Biochemist: The target is a bacterial cupin type-2 domain-containing protein: MILKRAYDVTPQKISTDKVRGVRKRVLIGLKDAPNFVMRLFTVEPGGLIDRHSHPWEHEIFVLKGKLTVLKEQGEETVEEGFYIFVEPNEIHGFRNDTDSEVEFLCLIPKEGGE

The starting binder is a nanobody: QVQLVESGGGLVQPGGSLRLSCAASGFTVSSSAMTWVRQAPGKGPEWIAVIALDKAFDLTDSTKGRFTISRDNAKNTLYLQMTSLKPEDTALYYCAKLEPEFDIPSYRGPGTQVTVSS

The predicted pose of the binder on its target:
């Protein structure tokens, strides 16, 4: 059994050509869980996870703030308390258009890595 | 600078086997999720398998049970072992380093051609 505070996990800062202003905490990773991985994402004001796709799903729950969800066509803003299901191969991305941090919990199957 | 160079492709008969290699430099293959992707003419990319933290997972049913991803951390090299090859496996095969959570193949090799034909 693992009982720990999420914020005690040191976040990884993600900075690539397509991902800016994003920090990731792997709460339950591949070494601990046989089926799926739990991650906490923090998106800074103006942060971006650009549109992409892959052959596994996301299960997402918005914990804090307002998150802009990028679709193949268009976008939609959701807030704390919303859940999001991204289907395998569905084009998706995320942006924080607000002045405050956005946080969401994200689960992926083990084949998505961490 | 990150580089990935594939090798081991070629012409093979149906039912044959090949092992593809992906030599990495500029990063350690064990520190990233790595994948093999193939692209046949006129088709979109097909993600074959991923390896992360020494766990390997199949990503498509079309190659499941026939293709195995692996890596040799001492040689900094990723592999795809292919068996029971079929004409529909004819494609350009490339390896990619995955960005931690988004599988954007920003770092990929030029690929190696596999042609399965009688």
């Amino acid at each position: 059994m693992i009982l720990k505070r999420a914020y005690d996990v040191t976040p990884q800062k993600i900075s690539t050509d397509k991902v800016r202003g994003v920090r990731k905490r792997v709460l339950i990773g591949l070494k601990d869980a046989p089926n799926f991985v739990m991650r906490l994402f923090t998106v800074e004001p103006g942060g971006l996870i650009d549109r992409h796709s892959h052959p596994w799903e996301h299960e997402i729950f918005v914990l804090k703030g307002k998150l802009t969800v990028l679709k193949e066509q268009g976008e939609e803003t959701v807030e704390e308390g919303f859940y999001i299901f991204v289907e395998p191969n569905e084009i998706h991305g995320f942006r924080n258009d607000t002045d405050s941090e956005v946080e969401f919990l994200c689960l992926i199957p083990k084949e998505g890595g961490e | 600078q990150v580089q990935l160079v594939e090798s081991g492709g070629g012409l093979v008969q149906p039912g044959g086997s090949l092992r593809l290699s992906c030599a990495a430099s500029g990063f350690t293959v064990s520190s990233s999720a790595m994948t093999w992707v193939r692209q046949a003419p006129g088709k979109g990319p097909e993600w074959i398998a991923v390896i992360a933290l020494d766990k390997a997972f199949d990503l498509t049913d079309s190659t499941k049970g026939r293709f195995t991803i692996s890596r040799d951390n001492a040689k900094n090299t990723l592999y795809l072992q292919m068996t029971s090859l079929k004409p529909e496996d004819t494609a350009l095969y490339y390896c990619a380093k995955l960005e931690p959570e988004f599988d954007i193949p920003s770092y990929r090799g030029p690929g190696t051609q596999v042609t399965v034909s009688s």

Structural biologist: The structures and binding effects here are model predictions, so experiments might show something different.

Biochemist: Numbering each chain sequentially, binder Leu59 in CDR2 rests against target Pro55, Trp56 and Glu111. How does the p.Leu59Arg mutant bind?

Structural biologist: More weakly than the start, by prediction, so the start remains the current lead. Arginine cannot be placed reliably, leaving no contacts to explain why.

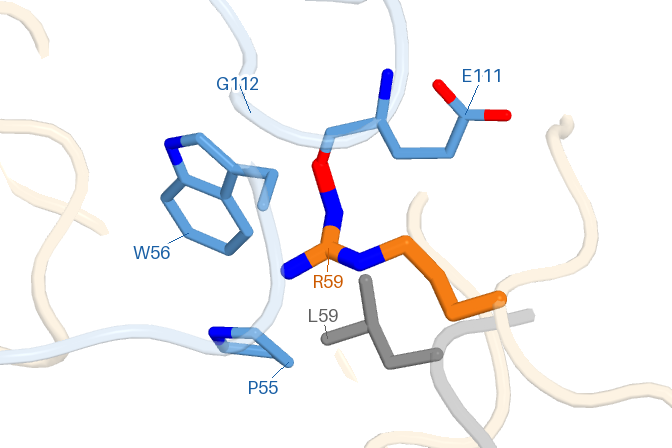
Binder p.Leu59Arg, with the old side chain gray, the new one orange, and target Pro55, Trp56 and Glu111 blue. Here and below, any dashes link polar atoms that lie close in one sampled model; the description keeps to bonds found in a majority of the models.

Biochemist: Binder Asp103, in CDR3, touches target Trp56. After p.Asp103Met, is binding more or less avid?

Structural biologist: More avid, the model suggests, and this becomes the current lead. Methionine touches target Trp56 and Gly112, and may suit the aromatic ring better than a carboxylate does. The binder also shifts, gaining a hydrogen bond from its Glu101 backbone to target Arg39.

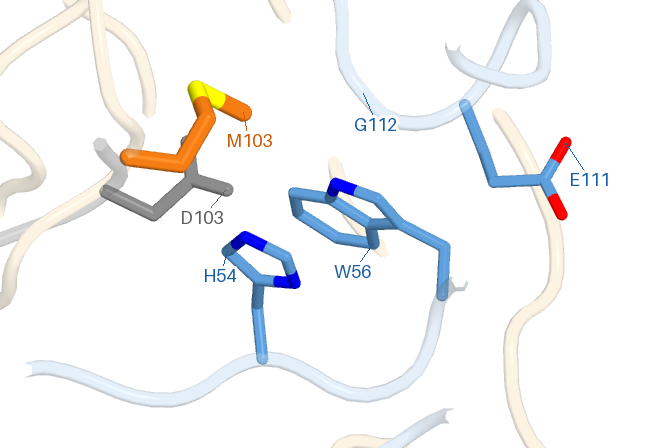
Binder p.Asp103Met beside target Trp56 and Gly112.

Biochemist: Binder Phe102, in CDR3, sits among target Ile14, Val19, Val22, Phe41 and Ile49. Does p.Phe102Trp lose affinity?

Structural biologist: Yes, predicted affinity falls. No dependable binding geometry emerges, so crowding by the larger ring is only a guess.

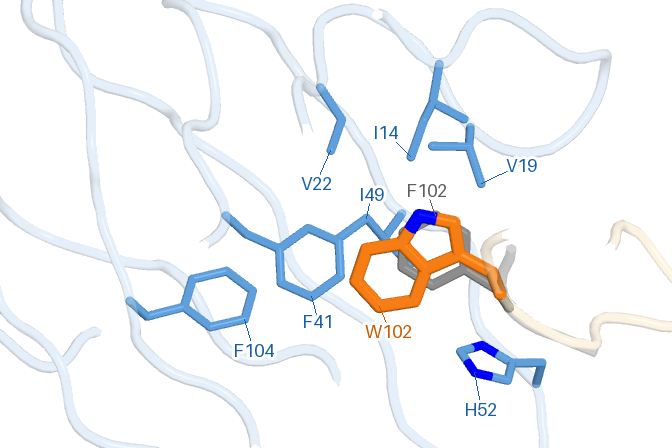
Binder p.Phe102Trp among target Val19, Val22, Phe41 and Ile49.

Biochemist: Binder Glu101, in CDR3, touches target Ile14 and Lys24 and hydrogen-bonds to Gln12, besides its backbone bond to Arg39. Would p.Glu101Ala hold on more firmly?

Structural biologist: Yes, far more firmly in the model, and the substitution is kept. Alanine retains only the target Ile14 contact and the Arg39 bond. Removing a charge beside hydrophobic Ile14 probably outweighs the lost interactions.

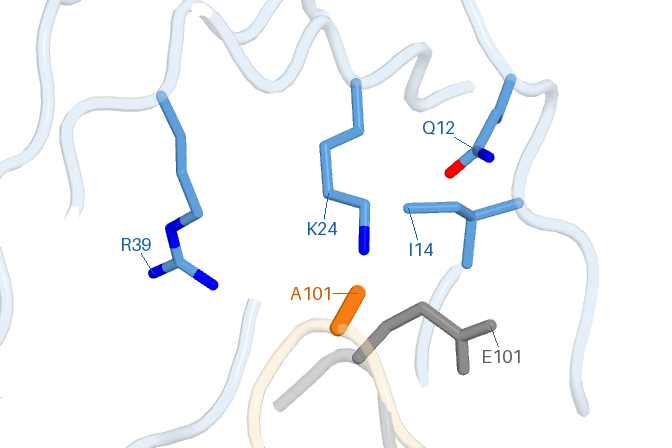
Binder p.Glu101Ala with target Gln12, Ile14, Lys24 and Arg39.

Biochemist: Binder Leu59 still meets target Pro55, Trp56 and Glu111. Would you expect p.Leu59Arg to loosen the current lead's hold?

Structural biologist: Yes, the predicted hold loosens greatly. The mutant's placement is too uncertain to show why.

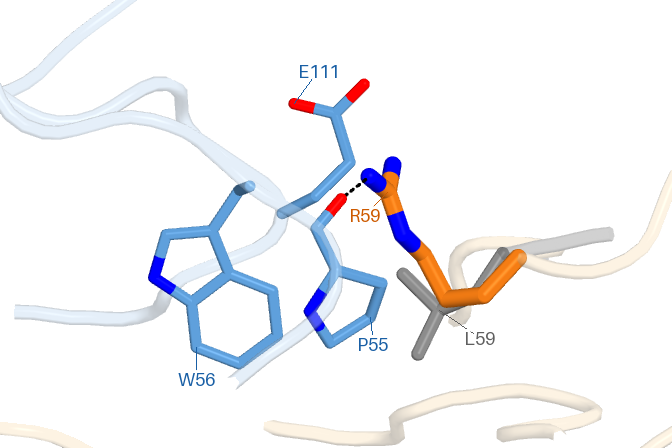
Binder p.Leu59Arg near target Pro55, Trp56 and Glu111.

Biochemist: Binder Ala101 touches target Ile14, and its backbone bonds to Arg39. How does p.Ala101Lys compare with the current lead?

Structural biologist: It is predicted to bind far more weakly. There is no trustworthy arrangement to inspect, though charge may again be unwelcome here.

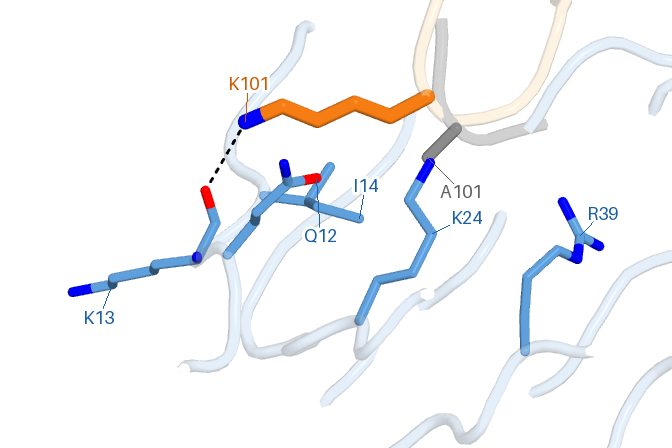
Binder p.Ala101Lys beside target Ile14, Lys24 and Arg39.

Biochemist: Binder Phe102 now nestles against target Val19, Val22, Phe41 and Ile49. Is binding more or less avid after p.Phe102Gln?

Structural biologist: Much less avid, as computed. Glutamine touches target Ile49 and His52 and hydrogen-bonds to His58, which apparently cannot replace burying a ring against the valines and Phe41.

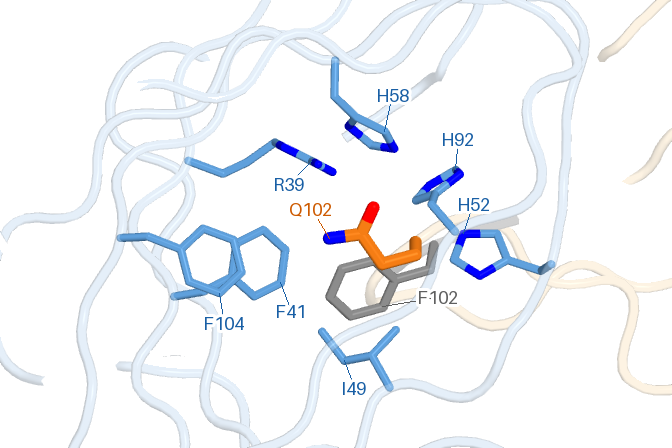
Binder p.Phe102Gln with target Phe41, Ile49, His52 and His58.

Biochemist: The p.Leu59His substitution replaces the binder leucine lying on target Pro55, Trp56 and Glu111. Does this mutant lose affinity?

Structural biologist: Yes, predicted affinity drops sharply. Histidine keeps those neighbours and adds a hydrogen bond to the target Glu111 backbone, so the patch seems to prefer leucine's nonpolar shape to an extra polar bond.

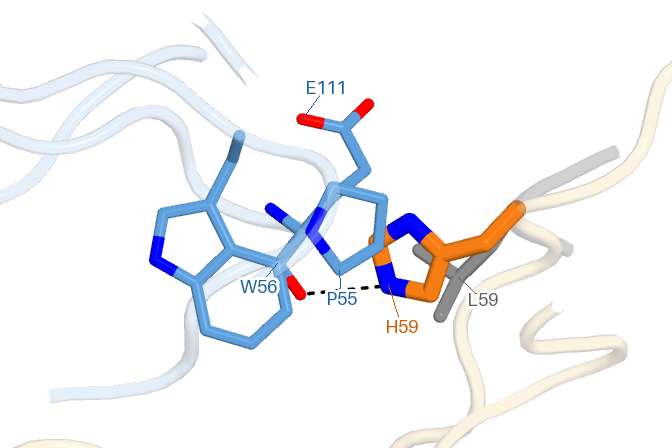
Binder p.Leu59His against target Pro55, Trp56 and Glu111.

Biochemist: Would p.Phe102Thr, replacing the binder's ring among target Val19, Val22, Phe41 and Ile49, hold more firmly than the current lead?

Structural biologist: No, far less firmly in the model, so phenylalanine stays. Threonine reaches only target His52, and the bond from the binder Ala101 backbone to target Arg39 disappears. The new side chain is probably too small and polar to fill this hydrophobic pocket.

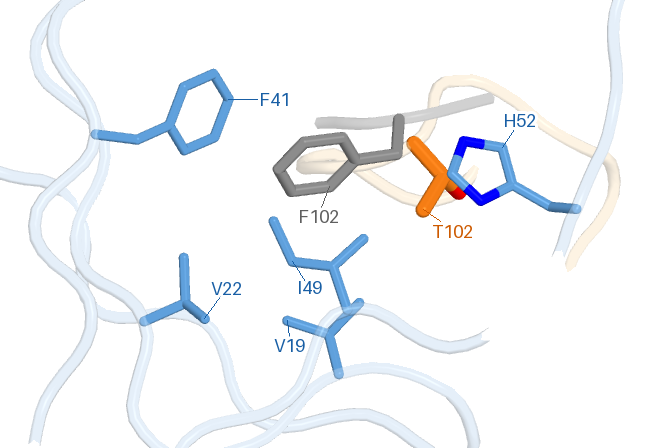
Binder p.Phe102Thr among target Val19, Phe41, Ile49 and His52.

Biochemist: Back at binder Ala101, which meets target Ile14 and Arg39, would p.Ala101Pro loosen the hold?

Structural biologist: No, it is predicted to tighten it, and proline joins the current lead. It keeps the backbone bond to target Arg39 and touches Lys24 and Phe41 as well as Ile14. The ring plausibly adds uncharged packing and stiffens the loop.

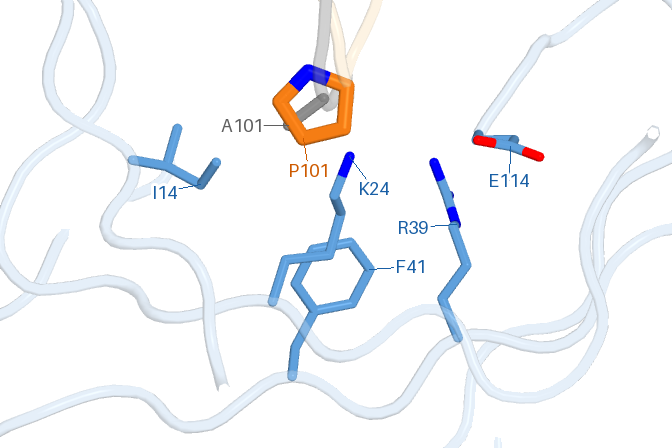
Binder p.Ala101Pro with target Ile14, Lys24, Arg39 and Phe41.

Biochemist: Binder Phe102 now touches target His52 along with Val19, Val22, Phe41 and Ile49. How does p.Phe102Trp bind in this setting?

Structural biologist: Far more weakly, by prediction. Tryptophan reaches target His58, Phe94 and Phe104 but leaves both valines, suggesting that fit matters more than bulk.

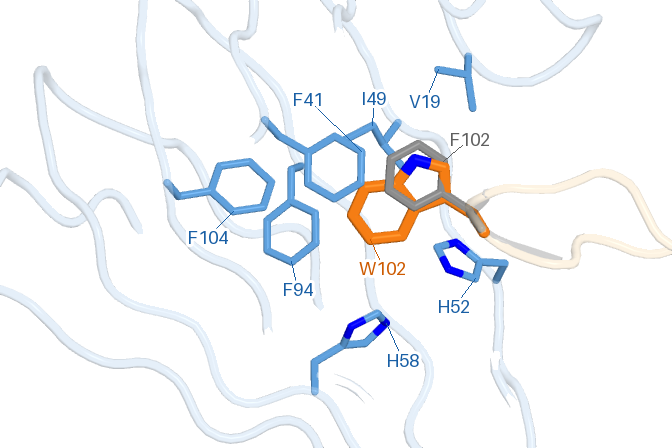
Binder p.Phe102Trp among target Phe41, His58, Phe94 and Phe104.

Biochemist: Binder Ser106, in CDR3, has no consistent target contact. Is p.Ser106Leu more or less avid?

Structural biologist: Less avid, the model suggests. Leucine only grazes target Lys18, so it may leave a greasy side chain exposed for little return.

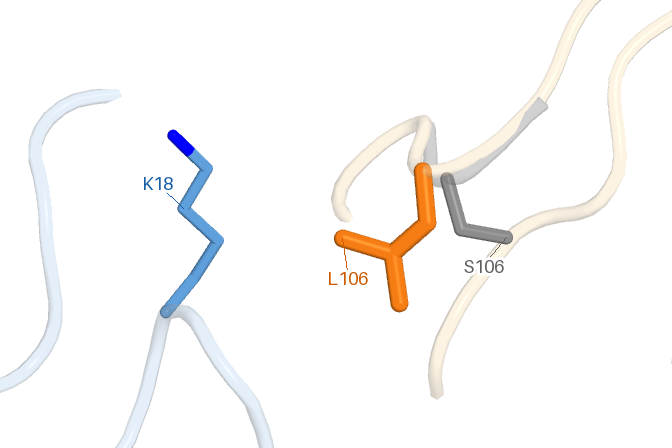
Binder p.Ser106Leu near target Lys18.

Biochemist: Binder Phe57, in CDR2, lies against Lys110 and Glu111 in a target helix. Does p.Phe57Asp lose affinity?

Structural biologist: Yes, a great deal of predicted affinity. Aspartate forms a salt bridge with target Lys110 and still touches Glu111, but the ring's broad packing is probably worth more, and Glu111 may repel the new charge.

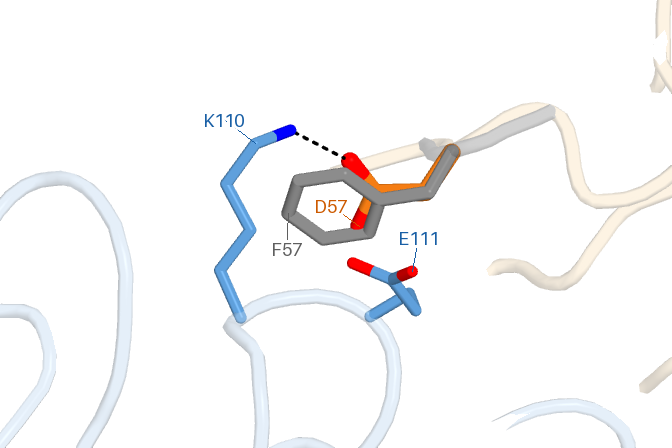
Binder p.Phe57Asp beside target Lys110 and Glu111.

Biochemist: With p.Phe102Pro replacing the binder's ring in the pocket around target Phe41 and Ile49, would the grip be firmer?

Structural biologist: No, much less firm, as modelled. The binder shifts, and proline merely brushes target Arg39, His54, His58 and Gly112, presumably leaving the pocket unfilled.

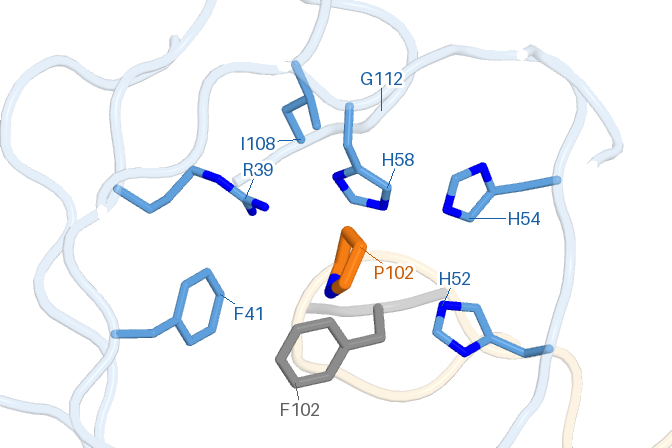
Binder p.Phe102Pro with target Arg39, His54, His58 and Gly112.

Biochemist: Binder Ile104, in CDR3, contacts target Lys18 and His52. Would you expect p.Ile104Leu to loosen the hold?

Structural biologist: Yes, the computed hold loosens. Leucine keeps both partners, but binder Phe102 loses touch with target His52, so isoleucine's branching may support the neighbouring packing.

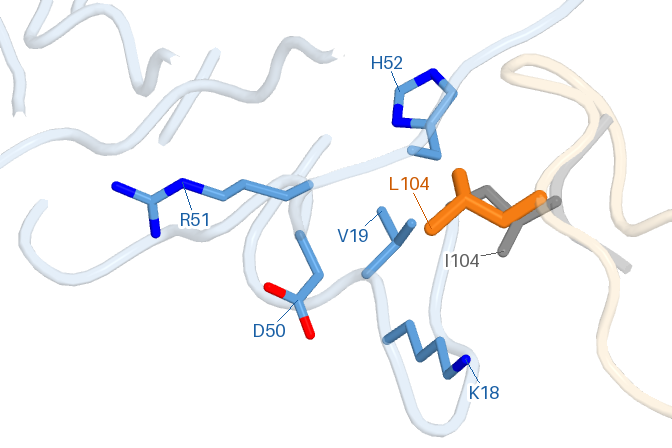
Binder p.Ile104Leu beside target Lys18 and His52.

Biochemist: In the proline-bearing current lead, binder Leu59 still covers target Pro55, Trp56 and Glu111. How does p.Leu59Arg compare?

Structural biologist: Predicted binding is far weaker. Arginine hydrogen-bonds to the target Pro55 backbone and forms a salt bridge with Glu111, but loses Trp56. As with histidine, polar bonds seem a poor exchange for leucine's packing.

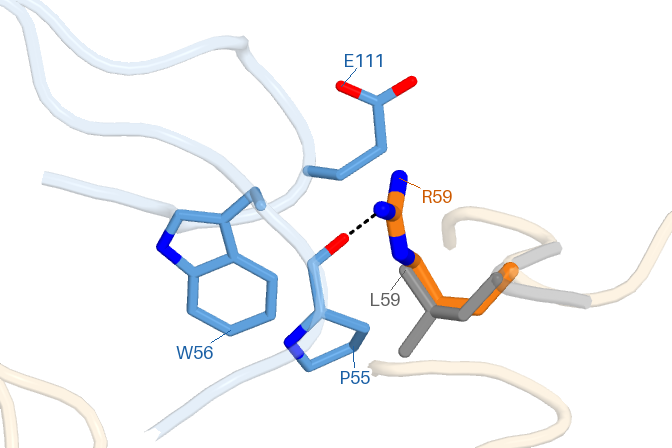
Binder p.Leu59Arg against target Pro55, Trp56 and Glu111.

Biochemist: Binder Ala56, in CDR2, makes no lasting target contact. After p.Ala56Val, is binding more or less avid?

Structural biologist: Less avid, by prediction. Valine makes none either, but binder Leu59 loses target Trp56, hinting at an indirect effect on the loop.

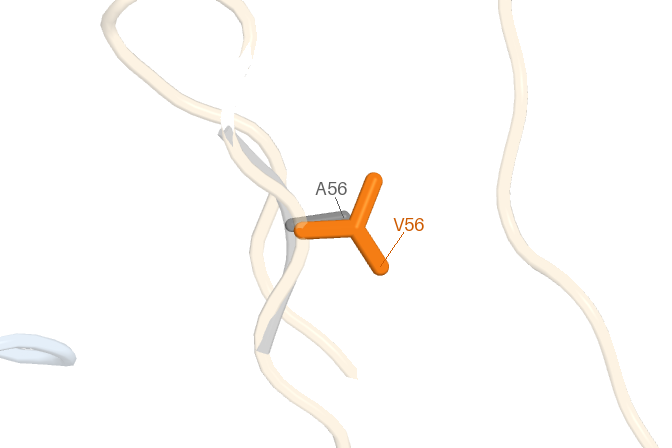
Binder p.Ala56Val, with no target residue close enough to draw.

Biochemist: Binder Pro101 touches target Ile14, Lys24 and Phe41, with its backbone bonded to Arg39. Does p.Pro101Asp lose affinity?

Structural biologist: Yes, modelled affinity declines. Aspartate keeps the backbone bond and gains a salt bridge with target Lys24, but loses Phe41. This position again appears to prefer compact, uncharged residues.

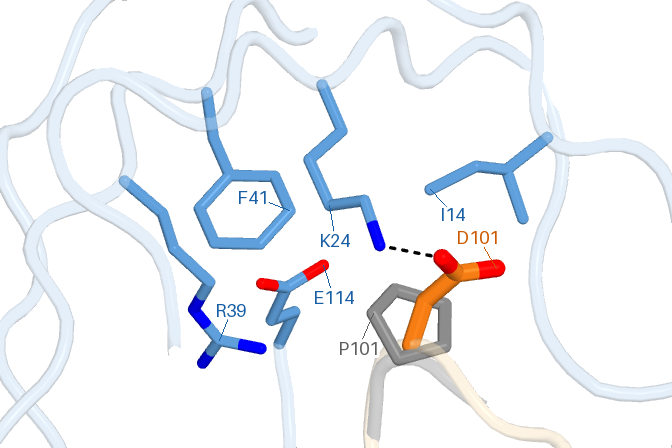
Binder p.Pro101Asp with target Ile14, Lys24, Arg39 and Phe41.

Biochemist: Binder Lys55, in CDR2, leans on target Leu30. Would p.Lys55Phe hold on more firmly?

Structural biologist: No, about as firmly as before in the model, so lysine stays. Phenylalanine touches target Leu30 and Gly113, with no evident benefit from the added contact.

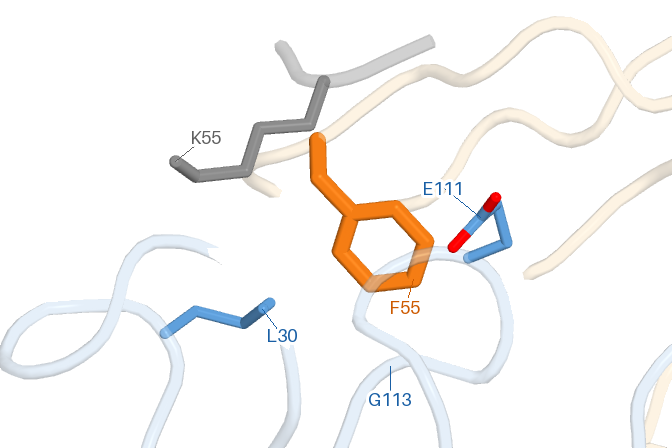
Binder p.Lys55Phe near target Leu30 and Gly113.

Biochemist: Which design comes out best overall?

Structural biologist: The one carrying p.Glu101Pro and p.Asp103Met, predicted to bind far better than the start: QVQLVESGGGLVQPGGSLRLSCAASGFTVSSSAMTWVRQAPGKGPEWIAVIALDKAFDLTDSTKGRFTISRDNAKNTLYLQMTSLKPEDTALYYCAKLEPPFMIPSYRGPGTQVTVSS

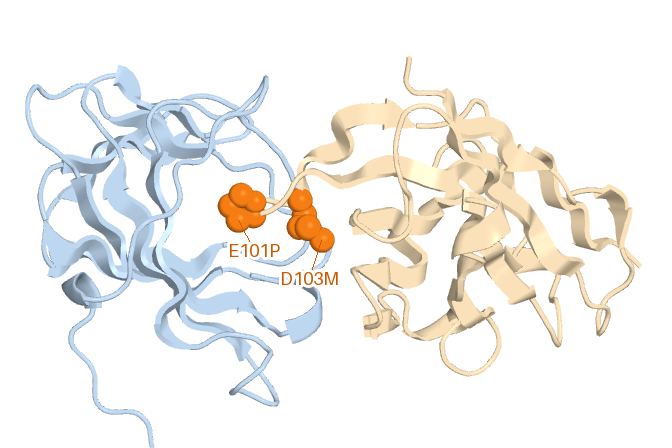
The final complex, with the target pale blue, the binder pale orange, and binder Pro101 and Met103 as orange spheres.

Biochemist: What does this target want from a binder?

Structural biologist: The predictions favor well-fitted nonpolar side chains. In CDR3, that means proline at 101 against target Ile14, Lys24 and Phe41, with its backbone bonded to Arg39; phenylalanine at 102 among target Val19, Val22, Phe41, Ile49 and His52; methionine at 103 on target Trp56; and isoleucine at 104 against target Lys18 and His52.

In CDR2, they favor phenylalanine at 57 along target Lys110 and Glu111, and leucine at 59 on target Pro55 and Trp56, a patch that binder framework residue Trp47 also touches. Binder position 55 accepts lysine or phenylalanine.

They disfavor charge at binder position 101, larger, smaller or polar replacements at 102, added bulk at 56 or 106, and trading the packing at 57 or 59 for hydrogen bonds or salt bridges.